Designing a small binder for an HTH domain-containing protein

How can a small protein cover a surface where greasy and charged side chains lie close together? Burying nonpolar groups is generally favorable, but a charge stripped of water needs a new partner. This site, on an HTH domain-containing protein from Gammaproteobacteria, poses that problem across a helical stretch, several strands and the loops between them.

Target sequence: MANPPARIPTEIREIADAISGGKVKNAKMEWKDDGSMIFSADSPDGTARITMQKHEFAGIRREERIDISKPKDKTERLERVKILRQQGKTQTEISHYTMTSQKTVSNDIRELKEQGLLDE

Starting binder, 80 residues with three helices: RKKTLDLKDLVEFLNVLYEELKEILKYTDDEKEIYRELQERVRRKYAKKLGVSEEEFDKIFDFLLKPFIRLRAFIFGESQ

Predicted structure:
Amino acid sequence: MANPPARIPTEIREIADAISGGKVKNAKMEWKDDGSMIFSADSPDGTARITMQKHEFAGIRREERIDISKPKDKTERLERVKILRQQGKTQTEISHYTMTSQKTVSNDIRELKEQGLLDE
Amino acid sequence: RKKTLDLKDLVEFLNVLYEELKEILKYTDDEKEIYRELQERVRRKYAKKLGVSEEEFDKIFDFLLKPFIRLRAFIFGESQ
């Protein structure tokens, strides 16, 4: 078996070089005083997003890995917006999970309500 | 206080990890010792830049490296 610890610095350098070389966009890590963390990054063509997040509260630790693809068309976008809104997500959260502007999400929600597909 | 790392900050952070890991690997190949030494060295050198106290840093460190593993797979097209 190869020596895994000797390979780790090389892997770290490769990631740093890739980020510097534009292989991801919008990469960001954020955290709060309570130790909650969120990381997000986009593919260079804006069609894929990864998110990883941790929340800790009341002795519970929740970790999520969320892989997001940009909706292929308006039909797919509206369906995703509907599902997320029914789950109680905010427009900002829906914008993130659809890779779509908040303005478009707001319009999508209005359209869904006009069609009777969302409760008010 | 600053509670975020953008692209430039992430590259800087990864470079710090790189340099400290290289030093630690001169003395040990034990994964638990490597993790402990890395945590101590990065805490001392970078906790203030992350906007956390040294105590707070220790609470987040075990999750701090996980995004980079996923990011590597994302960049290089490895299976999820």
């Amino acid at each position: 078996m190869a020596n895994p610890p000797a390979r780790i610095p090389t892997e770290i350098r490769e990631i740093a070089d890739a980020i510097s070389g534009g292989k991801v966009k919008n990469a960001k890590m954020e955290w709060k005083d309570d130790g909650s963390m969120i990381f997000s990054a986009d593919s260079p063509d804006g069609t894929a997003r990864i998110t990883m997040q941790k929340h800790e509260f009341a002795g519970i630790r929740r970790e999520e890995r969320i892989d997001i693809s940009k909706p292929k068309d308006k039909t797919e976008r509206l369906e995703r917006v509907k599902i997320l809104r029914q789950q109680g997500k905010t427009q900002t959260e829906i914008s993130h999970y659809t890779m779509t502007s908040q303005k478009t999400v707001s319009n999508d929600i209005r359209e869904l309500k006009e069609q009777g597909l969302l409760d008010e | 206080r600053k509670k975020t790392l953008d692209l430039k900050d992430l590259v800087e952070f990864l470079n710090v990890l790189y340099e400290e890991l290289k030093e630690i690997l001169k003395y040990t190949d034990d994964e638990k010792e490597i993790y402990r030494e890395l945590q101590e060295r990065v805490r001392r050198k970078y906790a203030k830049k992350l906007g956390v106290s040294e105590e707070e840093f220790d609470k987040i460190f075990d999750f701090l490296l996980k995004p980079f593993i996923r990011l590597r797979a994302f960049i290089f097209g490895e299976s999820q």

All structures and binding outcomes here are computed predictions, and none comes from an experiment. Each round makes replacements in the running best and is compared with it. Residues belong to the binder unless identified as the target's.

What happens when Y18P, written Y18->P, joins D29->W, E56->K and I60->E? Y18 lies against the target's P9 and R13, D29 grazes its P5, E56 sits near its like-charged D33, and I60 rests on its M37. The variant ranks far lower, with no reliable placement on the target. Proline within a helix and a charge against methionine are both plausible causes.

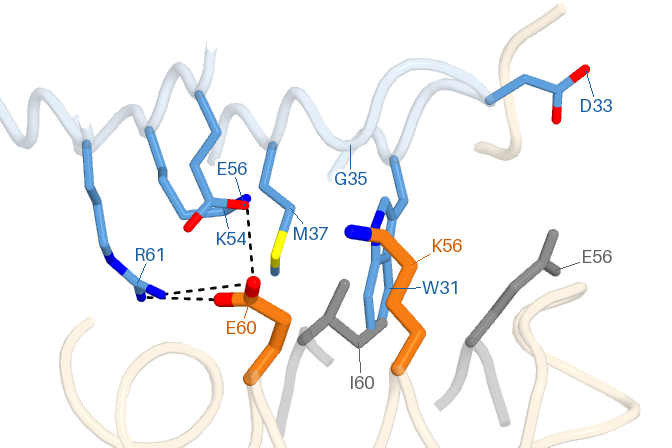
I60->E and E56->K near the target's W31, D33 and M37, with old side chains gray, new ones orange and target residues blue. Here and below, any dashes link polar atoms that lie close in one sampled model; the description keeps to bonds found in a majority of the models.

What does L71->Y do in helix 3, where leucine meets the target's I19 and F39? It ranks worse. Tyrosine instead contacts the target's V24, A41 and I50 and hydrogen-bonds to its D42 backbone, while L7 loses packing. The ring probably fits the leucine's space poorly.

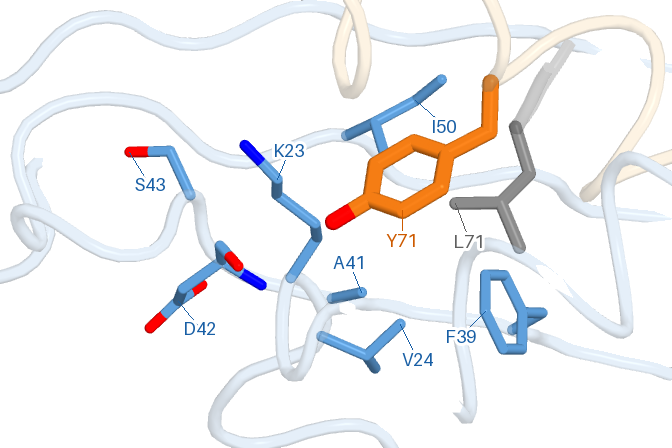
L71->Y among the target's V24, F39, A41, D42 and I50.

How do I34->L, E56->L, K66->W and R72->W fare? I34 touches the target's P5, E56 neighbors its D33, and K66 and R72 form salt bridges with its E63 and E14. The set ranks lower. L34 loses contact and L56 makes little. Both tryptophans lie against the glutamates without pairing with their charges, which may be a poor trade.

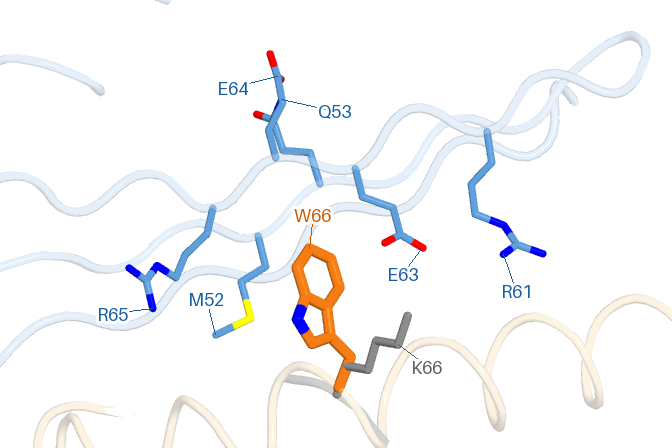
K66->W beside the target's M52, R61 and E63.

Can helix 1 take L10->R, at a leucine facing the target's A27 and M29? This design ranks far worse and cannot be placed with confidence. Arginine likely brings an unpaired charge into a nonpolar contact.

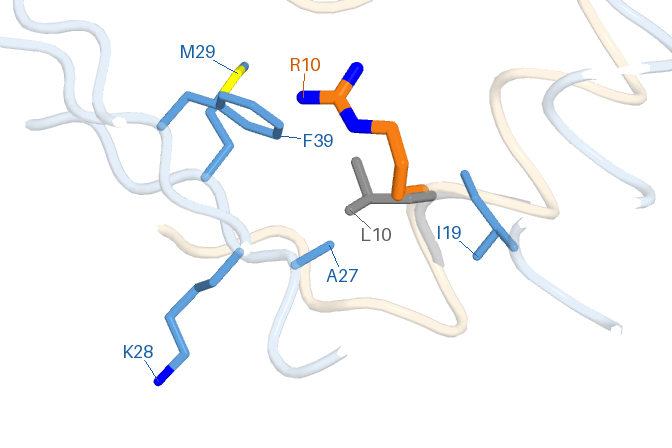
L10->R near the target's A27, M29 and F39.

What about Y18->F, F63->R, L71->V and Q80->L? Y18 and L71 hold the contacts described above, F63 covers the target's M37, Q53, K54 and E63, and Q80 has no stable partner. The result ranks far lower, its binding position uncertain. Charging position 63 or shrinking position 71 could be responsible.

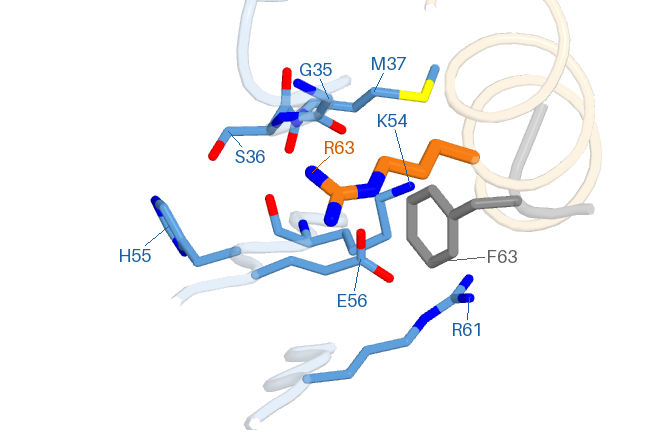
F63->R, laid onto the earlier design's pose, near the target's M37, K54 and R61.

Where do L5->I, L7->Y, L21->V and K59->L lead? L5 and L7 make backbone hydrogen bonds with the target's M29 and A27, L21 meets its I8 and P9, and K59 brushes its K54. The variant ranks far worse, and no dependable complex emerges. Reshaped side chains may disturb the backbone pairing.

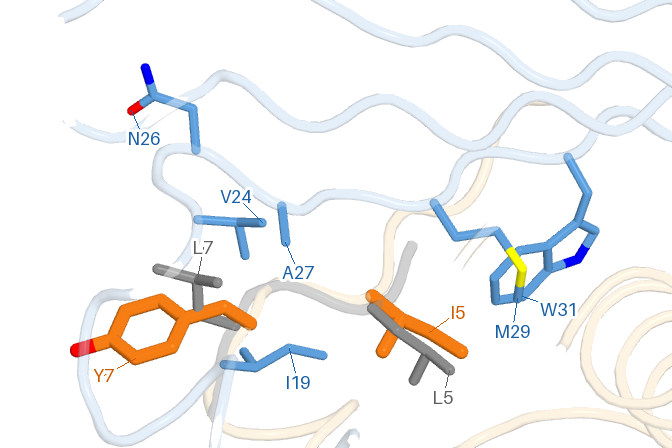
L7->Y and L5->I by the target's I19, A27, M29 and W31.

What follows from L25->Q, L50->Q, F63->L and L64->T? L25 touches the target's P5 and P9, L50 its W31, F63 the patch around its M37, and L64 its M29. Together they rank far lower, leaving the pose in doubt. The combined loss of nonpolar surface is a likely cause.

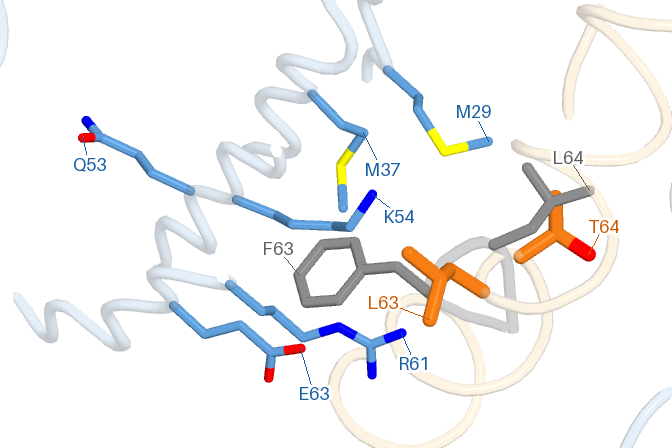
F63->L and L64->T near the target's M29, M37 and K54.

How does the binder respond to T4->S, L10->I, N15->Y and R70->E? T4 touches the target's E30, L10 its A27 and M29, and N15 hydrogen-bonds to its R13. R70 pairs with the target's D67 but also lies against its positive R65. This design ranks higher and becomes the running best, carrying all four replacements forward. S4 keeps its contact, I10 reaches the target's F39, and Y15 rests on its A16 and hydrogen-bonds to its D17. E70 forms a salt bridge with the target's R65. Turning repulsion into attraction plausibly helps, although no replacement is tested alone.

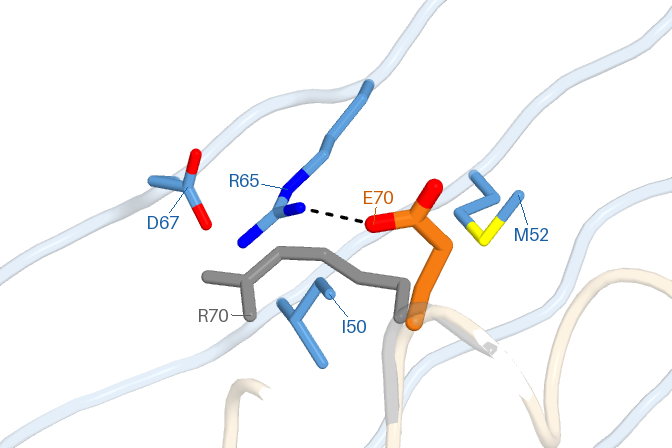
R70->E with the target's I50, M52, R65 and D67.

What comes of L14->R, Y15->R, F63->V and L71->V? L14 meets the target's I12 and A16, Y15 its A16 and D17, and L71 its I19 and F39, while F63 now spans its M29, M37, I38, F39, M52 and K54. The variant ranks far worse, with no trustworthy pose. Added charges and smaller side chains probably undermine both contacting helices.

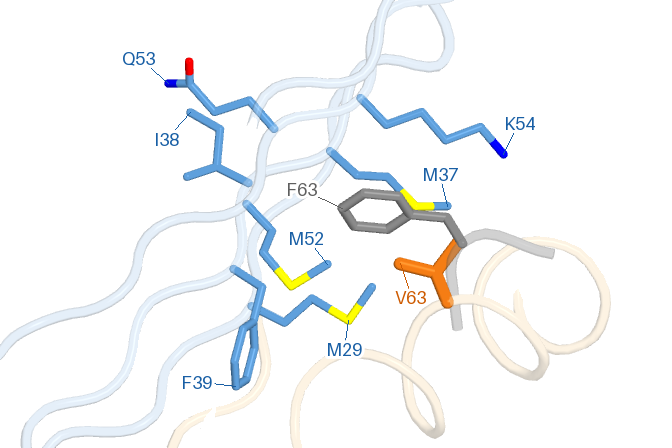
F63->V among the target's M29, M37, F39 and M52.

What is the effect of I75->E, where isoleucine nestles against the target's A18, K23 and V24? It ranks far lower. Glutamate finds no lasting partner, and neighboring R72 loses its salt bridge. Despite the target's nearby lysine, this spot appears to need nonpolar packing.

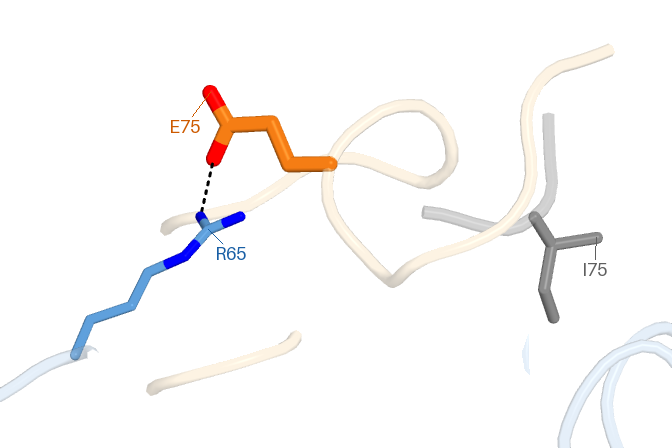
I75->E, with the old binder laid onto the new pose, and the target's R65.

How do S4->D, I10->S, I34->G and R72->M compare? S4 touches the target's E30, I10 its A27, K28 and F39, and R72 pairs with its E14; I34 now has no regular contact. The set ranks far worse and yields no convincing arrangement. Aspartate beside glutamate, lost packing, a loosened helix or the missing salt bridge could each contribute.

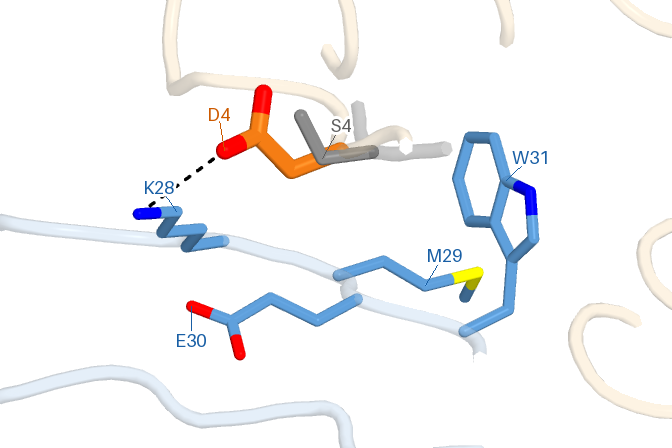
S4->D beside the target's K28, M29, E30 and W31.

What does an added hydroxyl do in F74->Y, at a ring surrounded by the target's V24, D42, S43, A48, R49 and I50? The design ranks lower. Of those partners, tyrosine retains only the target's I50, suggesting that the hydroxyl displaces the ring from a snug recess.

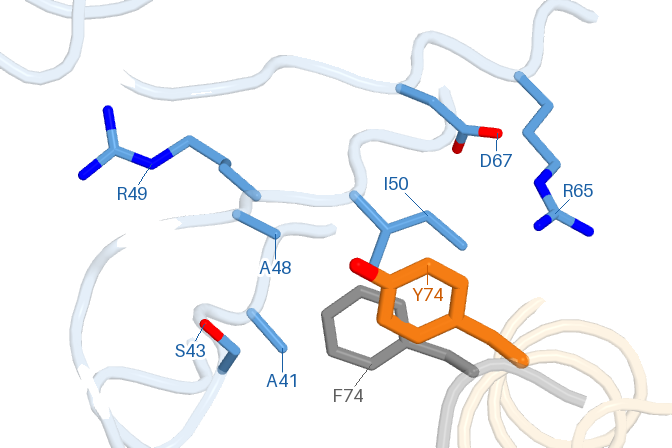
F74->Y near the target's S43, A48, R49 and I50.

And I60->T, where isoleucine lies on the target's W31 and M37? This ranks far worse. Threonine only skims the target's M37, and F63 loses the target's F39 and M52. A larger nonpolar residue here seems to help seat helix 3.

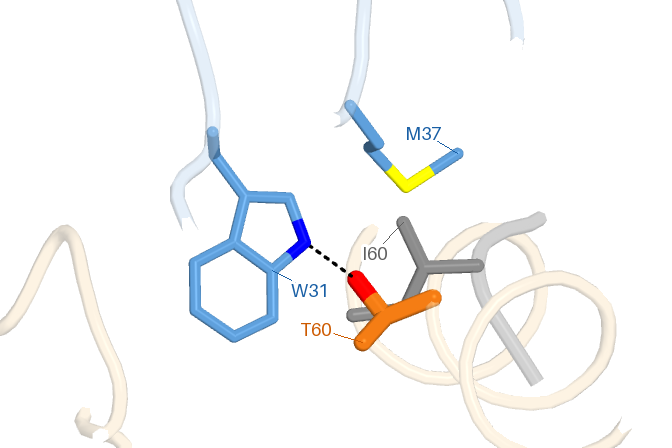
I60->T beside the target's W31 and M37.

What results from K2->E, E31->D, L50->S and L64->N? K2 and L50 graze the target's W31, E31 has no consistent contact, and L64 rests on its M29. The combination ranks far lower. The first three new residues make no stable contact, and both N64 and P67 lose the target's M29. Polar groups probably serve that nonpolar patch badly.

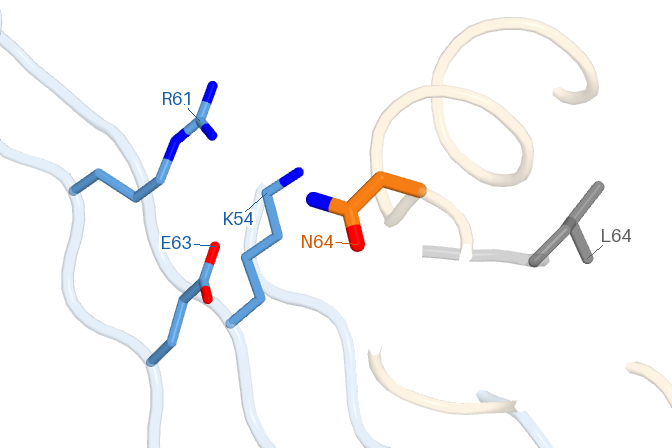
L64->N, with the old binder laid onto the new pose, near the target's K54, R61 and E63.

How do K22->H, L50->I, I60->Y and R72->Y turn out? K22 brushes the target's P9 and L50 its W31, I60 covers its W31 and M37, and R72 pairs with its E14. The variant ranks worse. H22 loses contact, I50 and Y60 pack against the target's W31, and Y72 replaces the salt bridge with a hydrogen bond. F63 loses several partners, perhaps pushed aside by Y60.

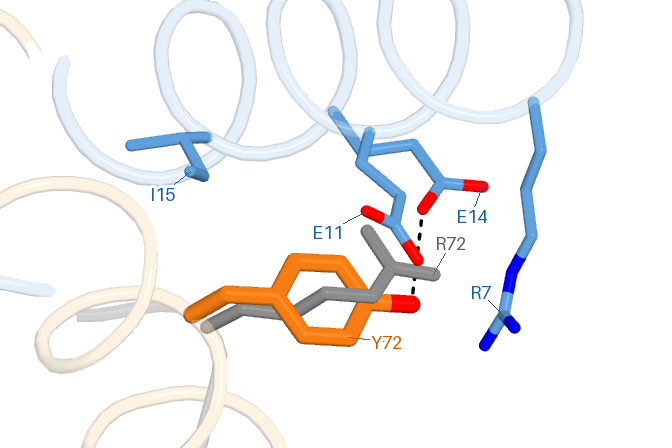
R72->Y with the target's R7, E11, E14 and I15.

What do L14->I, E31->D, K59->R and L64->Y bring? L14 meets the target's I12 and A16, K59 skims its K54, L64 touches its M29, and E31 has no partner. They rank far lower. The new residues largely keep the old contacts, although I10, L17 and P67 each lose packing. The contacts do not readily explain so large a drop.

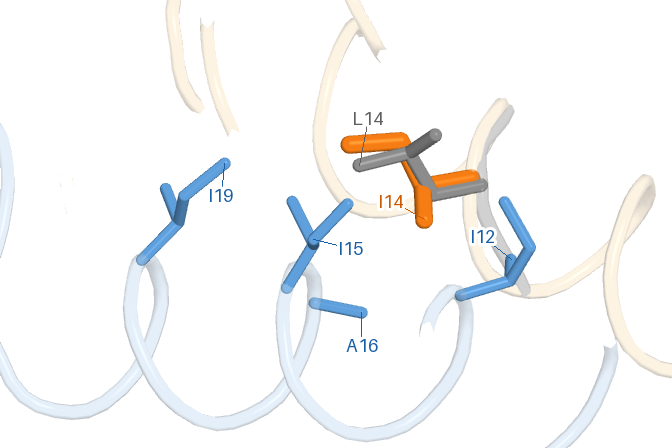
L14->I among the target's I12, I15, A16 and I19.

What does L21->M change, where leucine lies against the target's I8 and P9? It ranks better and is carried forward in the running best. Methionine keeps the same partners, so the contacts leave the gain unexplained, though its flexible chain may fit more comfortably.

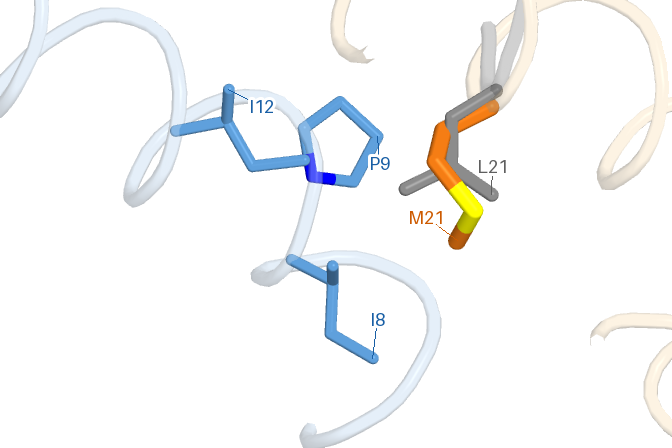
L21->M by the target's I8, P9 and I12.

How does the binder fare with L5->F, L50->A, F63->M and L64->I? L5 touches the target's M29 and W31, L50 its W31, L64 its M29, and F63 the broad strand surface. The design ranks lower. F5 keeps the backbone hydrogen bond, and A50 and I64 keep their partners, but M63 reaches only the target's M37 and K54. That narrower coverage may contribute.

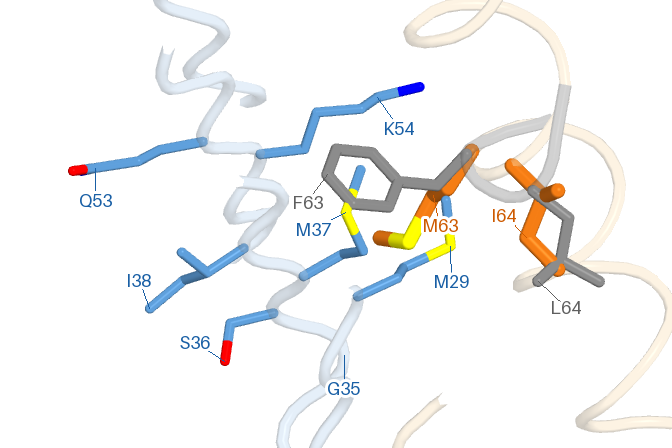
F63->M and L64->I near the target's M29, M37, I38 and K54.

What happens with K2->V, V11->K, Y15->R and F63->L? K2 grazes the target's W31, V11 meets its I19, Y15 its A16 and D17, and F63 spans its strands. This variant ranks far worse. V2 picks up the target's E30 and K32, but K11 puts a charge against its I19, R15 has no lasting contact, and L63 covers less than the ring did. Any of the latter three could matter.

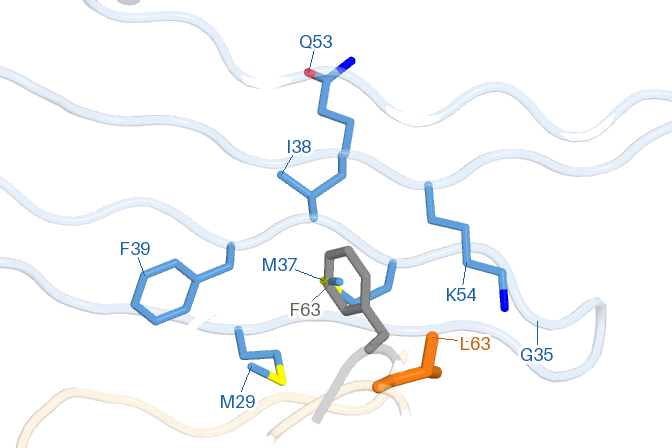
F63->L among the target's M29, M37, F39 and K54.

The best design overall carries T4->S, L10->I, N15->Y, L21->M and R70->E. It ranks far higher than the start, with a confidently predicted interface.

Final sequence: RKKSLDLKDIVEFLYVLYEEMKEILKYTDDEKEIYRELQERVRRKYAKKLGVSEEEFDKIFDFLLKPFIELRAFIFGESQ

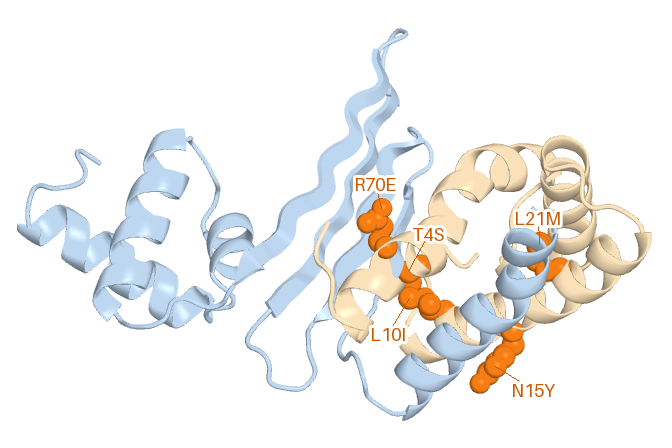
The final complex, target pale blue and binder pale orange, with side chains that differ from the start as orange spheres.

The predictions favor a largely nonpolar interface, with the binder's opening loop hydrogen-bonded to the target's backbone at A27, M29 and W31. Single replacements give the firmest guidance. They favor a nonpolar residue at binder position 10, methionine over leucine at 21, isoleucine at 60 and 75, leucine at 71 and phenylalanine at 74.

Grouped replacements suggest, less firmly, keeping leucine at 14 and 64, tyrosine at 15 and phenylalanine at 63. They also favor charges with a partner: K66, E70 and R72 opposite the target's E63, R65 and E14. For predicted binding, avoid charges at 10 or 75, a small polar residue at 60, and tyrosine at 71 or 74.